# Mutating a nanobody against an SCP2 domain

The target is an SCP2 sterol-binding domain-containing protein from Actinomycetes.

Target sequence: MEALGRWGTPLLATGRGDDVFQPRWLTLALPALLRGATAEPPVELGIETDGLRMVLRIDEDGPHVFVRPDDQPETLLIAPPDVVVGFAAGTISPDQAATAGELRGDPDVLRAVFDITSRRHP

Starting nanobody, numbered sequentially rather than by an antibody scheme: QVQLVESGGGLVQAGGSLRLSCAASRRTDDLNYMAWFRQAPGKEREFVAKIFLLINYITYGDSVKGRFTISRDKGKNTVYLQMDSLKPEDTAVYYCAATSKFPVDDSASLFDYWGQGTQVTVSS

Co-folded model of the target and the binder:
């Protein structure tokens, strides 16, 4: 598994390295981190971070992150942004993410997302 | 190995400002965090601020929120601490720290690399 810094340059180019973090950036950053990830059947994970709740969906077309006011996923990861990013990048395990944050719902959903992220970095 | 060198410390009147710099000896692409800690005489090192380098996510210690600002210049491998509205209780040696560990809380024990420190003294 590669270090977080390897993929960071394209992402930081959008943020310019010195910009203050905003949680809405994760709707763009998380799909970029997960580029190439696919799932059949689809997997959904709720993510709440820094006051923003969003949905990560991985399907046959790839990863998507968006705000969905109705029909929320049952499984929700509540964690600081650095933990969320590390989890999506595959450098934080499901157990580490759940310990550093809070997991509601099915831990197997969290593991499924982690397994998908690990495969996209052969 | 990375070496960290702090600068910018000194004597300042209460209510004043200082800007600390921490220069890293090489690119920090393999590091996950850089941080500032401080230590007053007879006390444990206290967390001041950290920055998650990948997305510039910043966390502050409660005693400095709203008065101190951490920032970085990726091109110079440098992290800054702007300290405004300084109080005598901010008097301490300020240390730059870095780690490749992930995730980290505000514990000094999780940081692998440390600078030598720079003295900040705030007079009444």
């Amino acid at each position: 598994m590669e270090a977080l810094g390897r993929w960071g340059t394209p992402l930081l180019a959008t943020g310019r390295g010195d910009d203050v973090f905003q949680p809405r950036w994760l709707t763009l950053a998380l799909p970029a981190l997960l580029r190439g990830a696919t799932a059949e059947p689809p997997v959904e994970l709720g993510i709440e971070t820094d006051g923003l709740r969003m949905v990560l969906r991985i399907d046959e077309d790839g990863p998507h992150v968006f705000v969905r006011p109705d029909d929320q996923p049952e499984t929700l990861l509540i964690a600081p942004p650095d933990v969320v990013v590390g989890f999506a990048a595959g450098t934080i395990s499901p157990d580490q993410a759940a310990t550093a944050g809070e997991l509601r719902g099915d831990p197997d959903v969290l593991r499924a997302v982690f397994d998908i992220t690990s495969r996209r970095h052969p | 190995q990375v070496q960290l060198v702090e600068s910018g410390g000194g004597l300042v009147q209460a209510g004043g400002s200082l800007r600390l710099s921490c220069a890293a000896s090489r690119r920090t692409d393999d590091l996950n965090y850089m941080a500032w800690f401080r230590q007053a005489p007879g006390k444990e090192r206290e967390f001041v601020a950290k920055i998650f380098l990948l997305i510039n996510y910043i966390t502050y210690g409660d005693s400095v929120k709203g008065r101190f600002t951490i920032s970085r210049d990726k091109g110079k491998n440098t992290v800054y601490l702007q300290m405004d509205s300084l109080k005598p209780e901010d008097t301490a040696v300020y240390y730059c720290a870095a780690t490749s560990k992930f995730p980290v809380d505000d514990s000094a024990s999780l940081f692998d690399y440390w600078g030598q420190g720079t003295q900040v003294t705030v007079s009444s």

All structures and binding outcomes here are predictions, with no experimental measurements behind them.

## Step 1: N32->F

Binder N32, in CDR1, only grazes target L4. Assessed computationally, the N32->F binder outperforms the starting design and becomes the template, the design on which further mutations are made.

F32 rests against target L4 and T91, plausibly burying more nonpolar surface. The pose also shifts, costing binder N56 its hydrogen bond to the backbone of target D19, and binder P103 its contact with target I92.

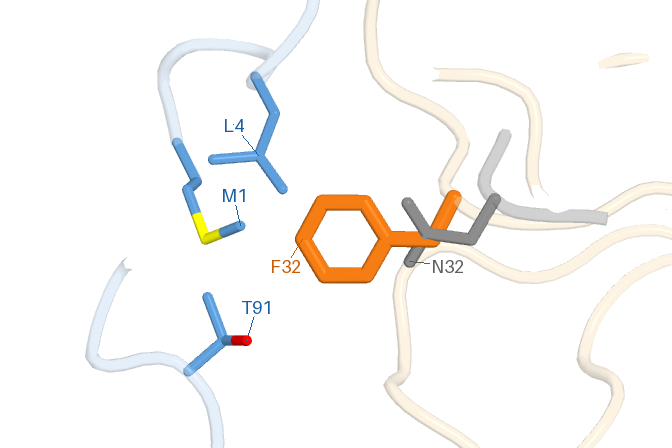
N32->F beside target M1, L4 and T91, with the old side chain gray, the new one orange and target residues blue. Dashes in these pictures mark polar contacts in a single prediction; the description keeps to bonds found in a majority of the models.

## Step 2: D30->Q

Binder D30, in CDR1, has no lasting contact with the target. Per the model, D30->Q probably lowers affinity, so the template keeps D30.

Q30 finds no partner either, and the binder shifts position. The contacts do not explain the loss.

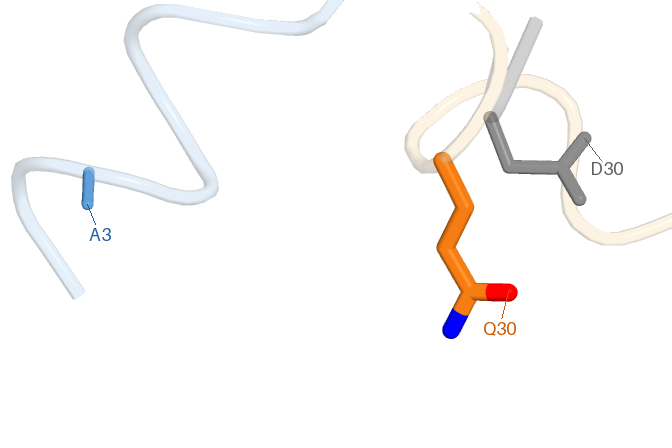
D30->Q with target A3.

## Step 3: K101->G

In the binder's CDR3, K101 does not consistently touch the target. Looking at K101->G, the predicted verdict is unfavorable, and K101 stays.

G101 makes no stable contact, but the pose moves. Glycine allows more backbone freedom, so it may loosen the loop that presents neighboring F102.

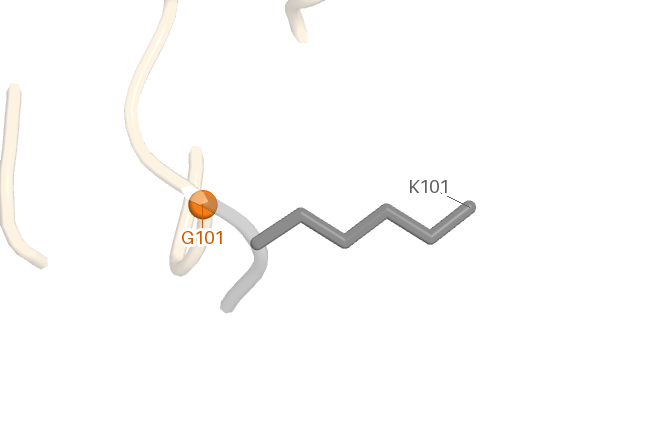
K101->G, with no target residue near enough to draw.

## Step 4: P103->L

Binder P103, also in CDR3, has no steady partner in the template. In complex with the target, P103->L is predicted to enhance affinity, and it joins the template.

L103 only brushes target D82, V83 and I92, but the pose changes. Binder I55 gains target L11, and binder F102 trades target D82 for L4 and V85, while binder F32 leaves target T91. The benefit may come more from this resettling onto nonpolar surface than from the leucine's own contacts.

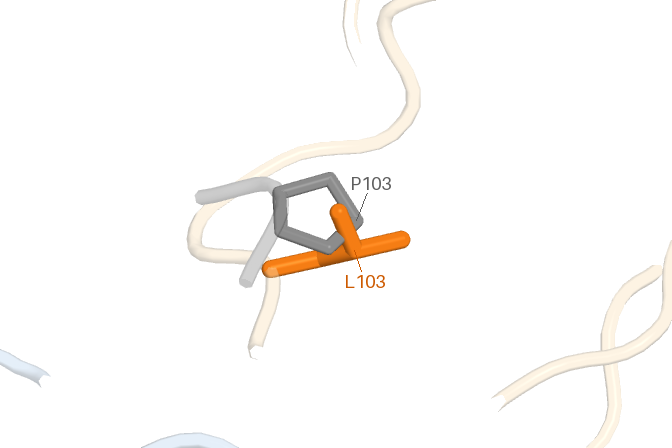
P103->L, with no target residue within drawing range.

## Step 5: L53->P

Binder L53 lies between contacting residues of CDR2 without steadily touching the target itself. One would expect the L53->P variant to bind far more weakly than the template, which retains L53.

P53 adds no contact. Binder K74 reaches target R16, but binder F32 and F102 both lose target L4, and F102 also loses target A89. Proline restricts the backbone and lacks an amide hydrogen, so it may distort CDR2 and disturb packing beyond it.

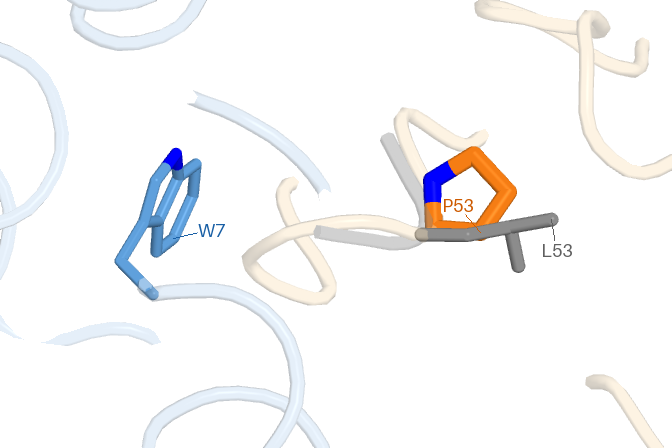
L53->P with target W7.

## Step 6: Y57->K

Binder Y57, in CDR2, lies against target F21, P81 and D82. Assessed in the model, the Y57->K binder falls far short of the template and is dropped.

The variant cannot be placed reliably, so its contacts are unknown. A flexible, charged lysine is probably a poor substitute for a ring against target F21 and P81, even with acidic D82 nearby.

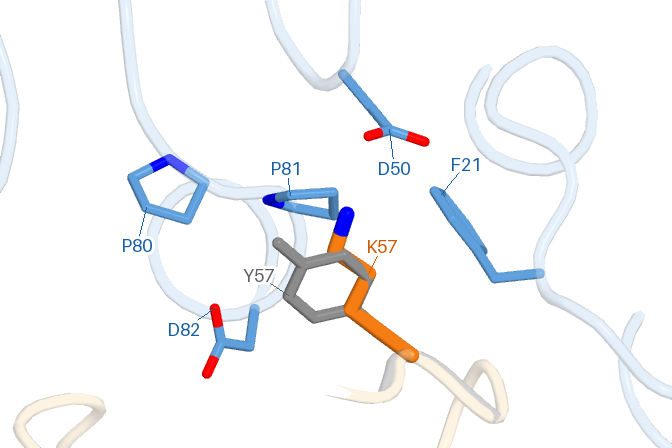
Y57->K laid onto the template's pose, with target F21, D50, P80, P81 and D82.

## Step 7: V104->A

Binder V104, in CDR3, touches target I92 and A100. Per the model, V104->A probably leaves affinity about the same, and the template is unchanged.

A104 keeps target I92 but no longer reaches A100, suggesting that the latter contact contributes little.

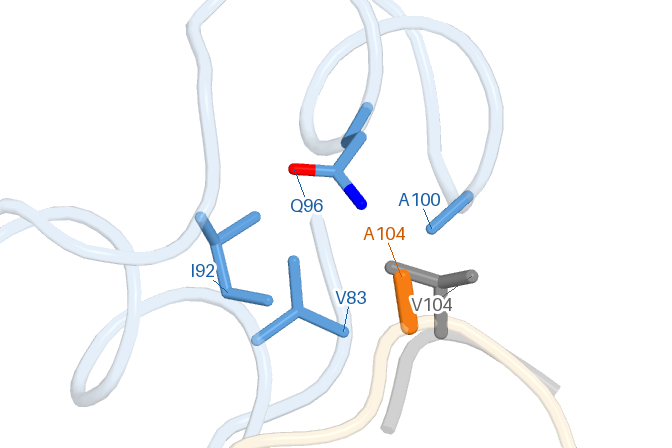
V104->A with target V83, I92, Q96 and A100.

## Step 8: F32->N, L54->M, I55->L and V104->A

In the template, F32 touches target M1 and L4, and L54 also touches L4. Binder I55 meets target L11, F21 and P81, while binder V104 meets target I92 and A100. Looking at the mutations together, the computed verdict is favorable, and all four enter the template.

The restored N32 has no steady contact. M54 lies against target V85, L55 against target F21, L26 and P81, and A104 against target I92. Binder F102 loses target L4. Repacking of CDR2 is a plausible cause, since V104->A alone is about neutral, but no single mutation can be credited.

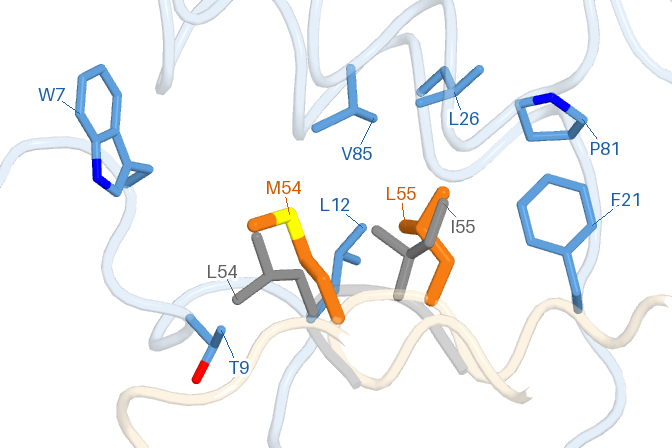
I55->L and L54->M with target W7, T9, L12, F21, L26, P81 and V85.

## Step 9: F52->L

Binder F52, in CDR2, covers target D82 and V85. In the modelled complex, F52->L is an affinity-reducing change, so F52 remains.

L52 holds only target D82. Binder M54 gains target L33, while binder L55 loses target P81. Leucine seems too small to fill the ring's place beside target V85.

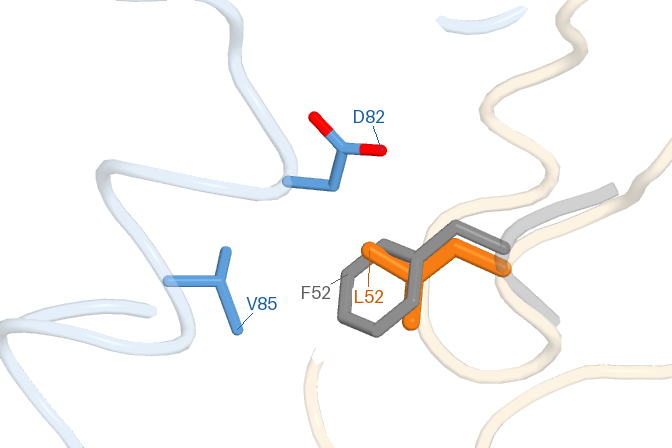
F52->L with target D82 and V85.

## Step 10: L55->M, Y57->W, F102->L and A104->V

Binder L55 and Y57 share target F21 and P81. Binder F102 sits among target W7, V85, G86, A89, T91 and I92, the last also touched by binder A104. One would expect the combined variant to bind much more weakly than the template, and it is set aside.

No dependable pose emerges. The side chains remain largely hydrophobic, which suggests that shape matters too, though their individual effects cannot be separated.

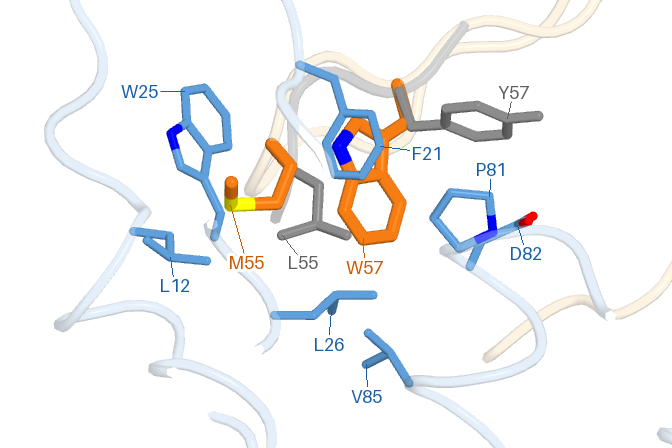
Y57->W and L55->M laid onto the template's pose, with target residues including F21, W25, L26 and P81.

## Step 11: Y33->R, F52->M, L55->V and F102->R

Binder Y33, in CDR1, hydrogen-bonds to target D82. Binder F52 and F102 both meet target V85, among others, and binder L55 meets target F21, L26 and P81. Assessed with all four mutations, the binder is predicted to underperform the template by a wide margin, and none is kept.

Its placement is uncertain. Burying arginine at the mostly nonpolar site of F102 could be costly, but any of the mutations may contribute.

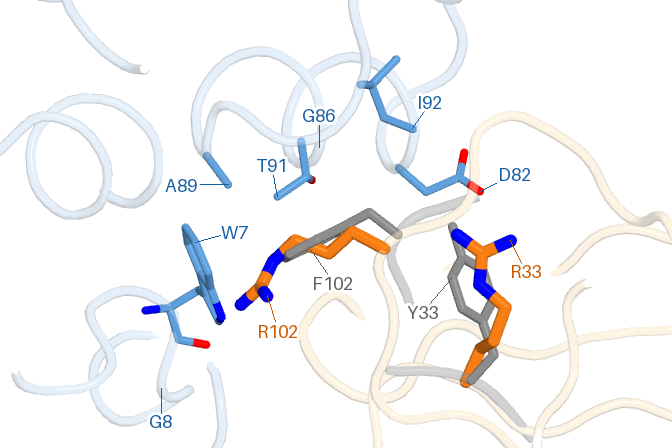
F102->R and Y33->R laid onto the template's pose, with target residues including W7, D82, A89 and I92.

## Step 12: Y33->F

Binder Y33 both leans on target D82 and hydrogen-bonds to it. Per the model, Y33->F probably lowers affinity, so the tyrosine stays.

F33 still touches target D82 but cannot form the bond, and binder L55 slips off target P81. Since only the hydroxyl is removed, its bond to the carboxylate likely matters.

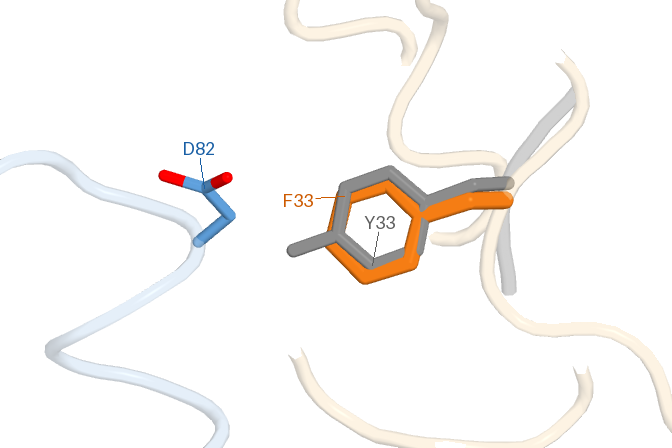
Y33->F with target D82.

## Step 13: F102->Y

Binder F102 nestles against target W7, V85, G86, A89, T91 and I92. Looking at F102->Y, the predicted verdict is neutral, and the template keeps F102.

Y102 retains these contacts except target W7. The shared aromatic ring probably does most of the work, with no evident net gain from the hydroxyl.

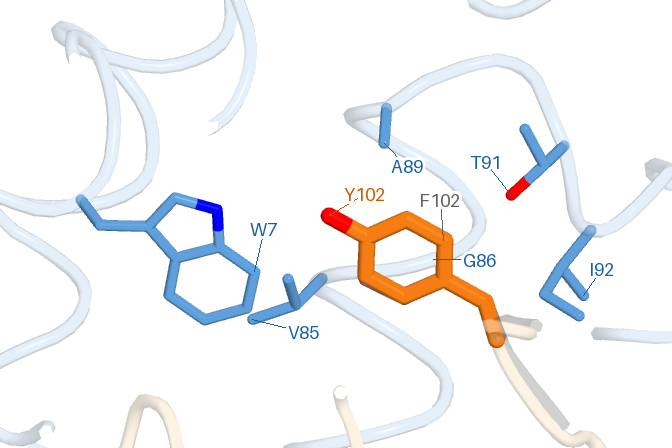
F102->Y with target W7, V85, G86, A89, T91 and I92.

## Step 14: Y57->N

Binder Y57 still spans target F21, P81 and D82. For the binder in complex with the target, Y57->N is computed to reduce affinity, and it is not adopted.

N57 keeps target F21 and P81 but loses D82. Taken with Y57->K, this suggests that the broad tyrosine ring suits this surface better than a small polar or a long charged side chain.

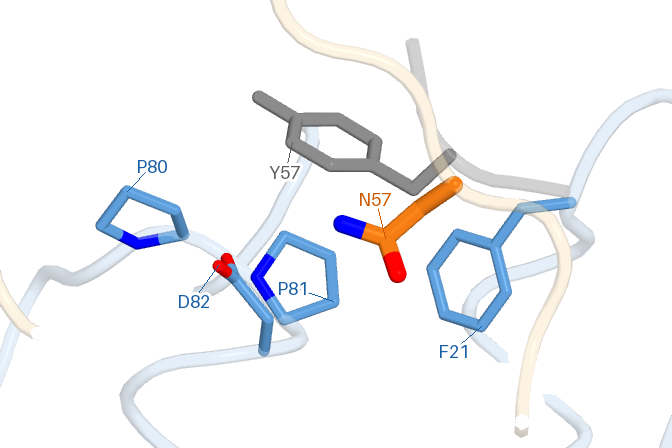
Y57->N with target F21, P80, P81 and D82.

## Step 15: Y33->S, L55->Y, F102->N and L103->A

Binder Y33 bonds to target D82, and binder L55 touches target F21, L26 and P81. Binder F102 occupies the patch around target G86, while binder L103 skims target D82, V83 and I92. One would expect this variant to bind far more weakly, so the template stands.

The model settles on no trustworthy pose. Losing the rings at binder positions 33 and 102 may combine with crowding at 55, but no cause is isolated.

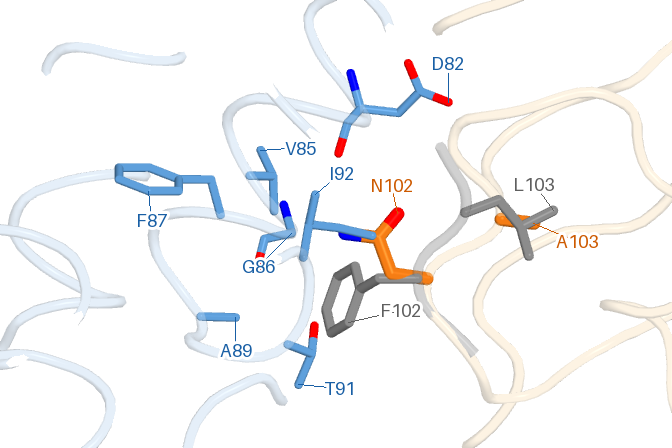
F102->N and L103->A laid onto the template's pose, with target residues including D82, V85, G86 and I92.

## The resulting design

The best design is the template from step 8, predicted to bind far better than the start. It carries L54->M, I55->L, P103->L and V104->A, with position 32 back to asparagine.

Final sequence: QVQLVESGGGLVQAGGSLRLSCAASRRTDDLNYMAWFRQAPGKEREFVAKIFLMLNYITYGDSVKGRFTISRDKGKNTVYLQMDSLKPEDTAVYYCAATSKFLADDSASLFDYWGQGTQVTVSS

Its confidently modelled interface also includes a salt bridge from binder K50 to target D82, a hydrogen bond from binder N56 to the backbone of target D19, and binder framework residue K74 against target G15.

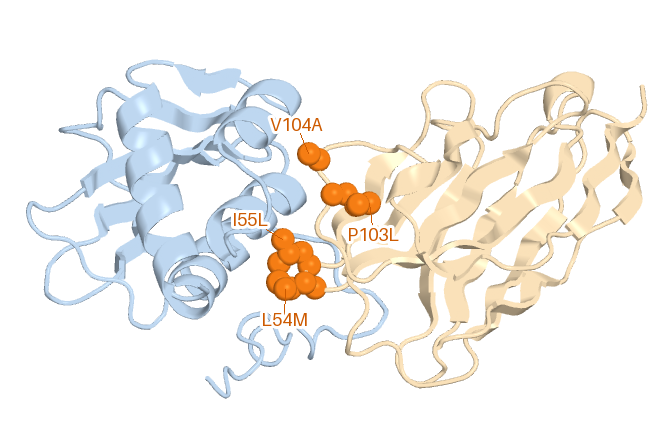
The final complex, with the target pale blue, the binder pale orange and side chains that differ from the start as orange spheres.

## What this target wants from a binder

The predictions favor well-fitted nonpolar packing around polar contacts to target D82. On the binder, that means tyrosine at 33 for its hydrogen bond, phenylalanine at 52 over target V85, tyrosine at 57 against target F21 and P81, and phenylalanine or tyrosine at 102 along target V85 to I92. Leucine is favored over proline at binder position 103, while M54 and L55 are supported only as part of a combination. Position 104 accepts valine or alanine.

The predictions disfavor leucine at 52, lysine or asparagine at 57, and loss of the hydroxyl at 33, and every variant replacing several of the aromatics at 33, 52, 57 and 102 together fares far worse. They also argue against D30->Q, L53->P and K101->G: a binder residue can matter without steadily touching the target.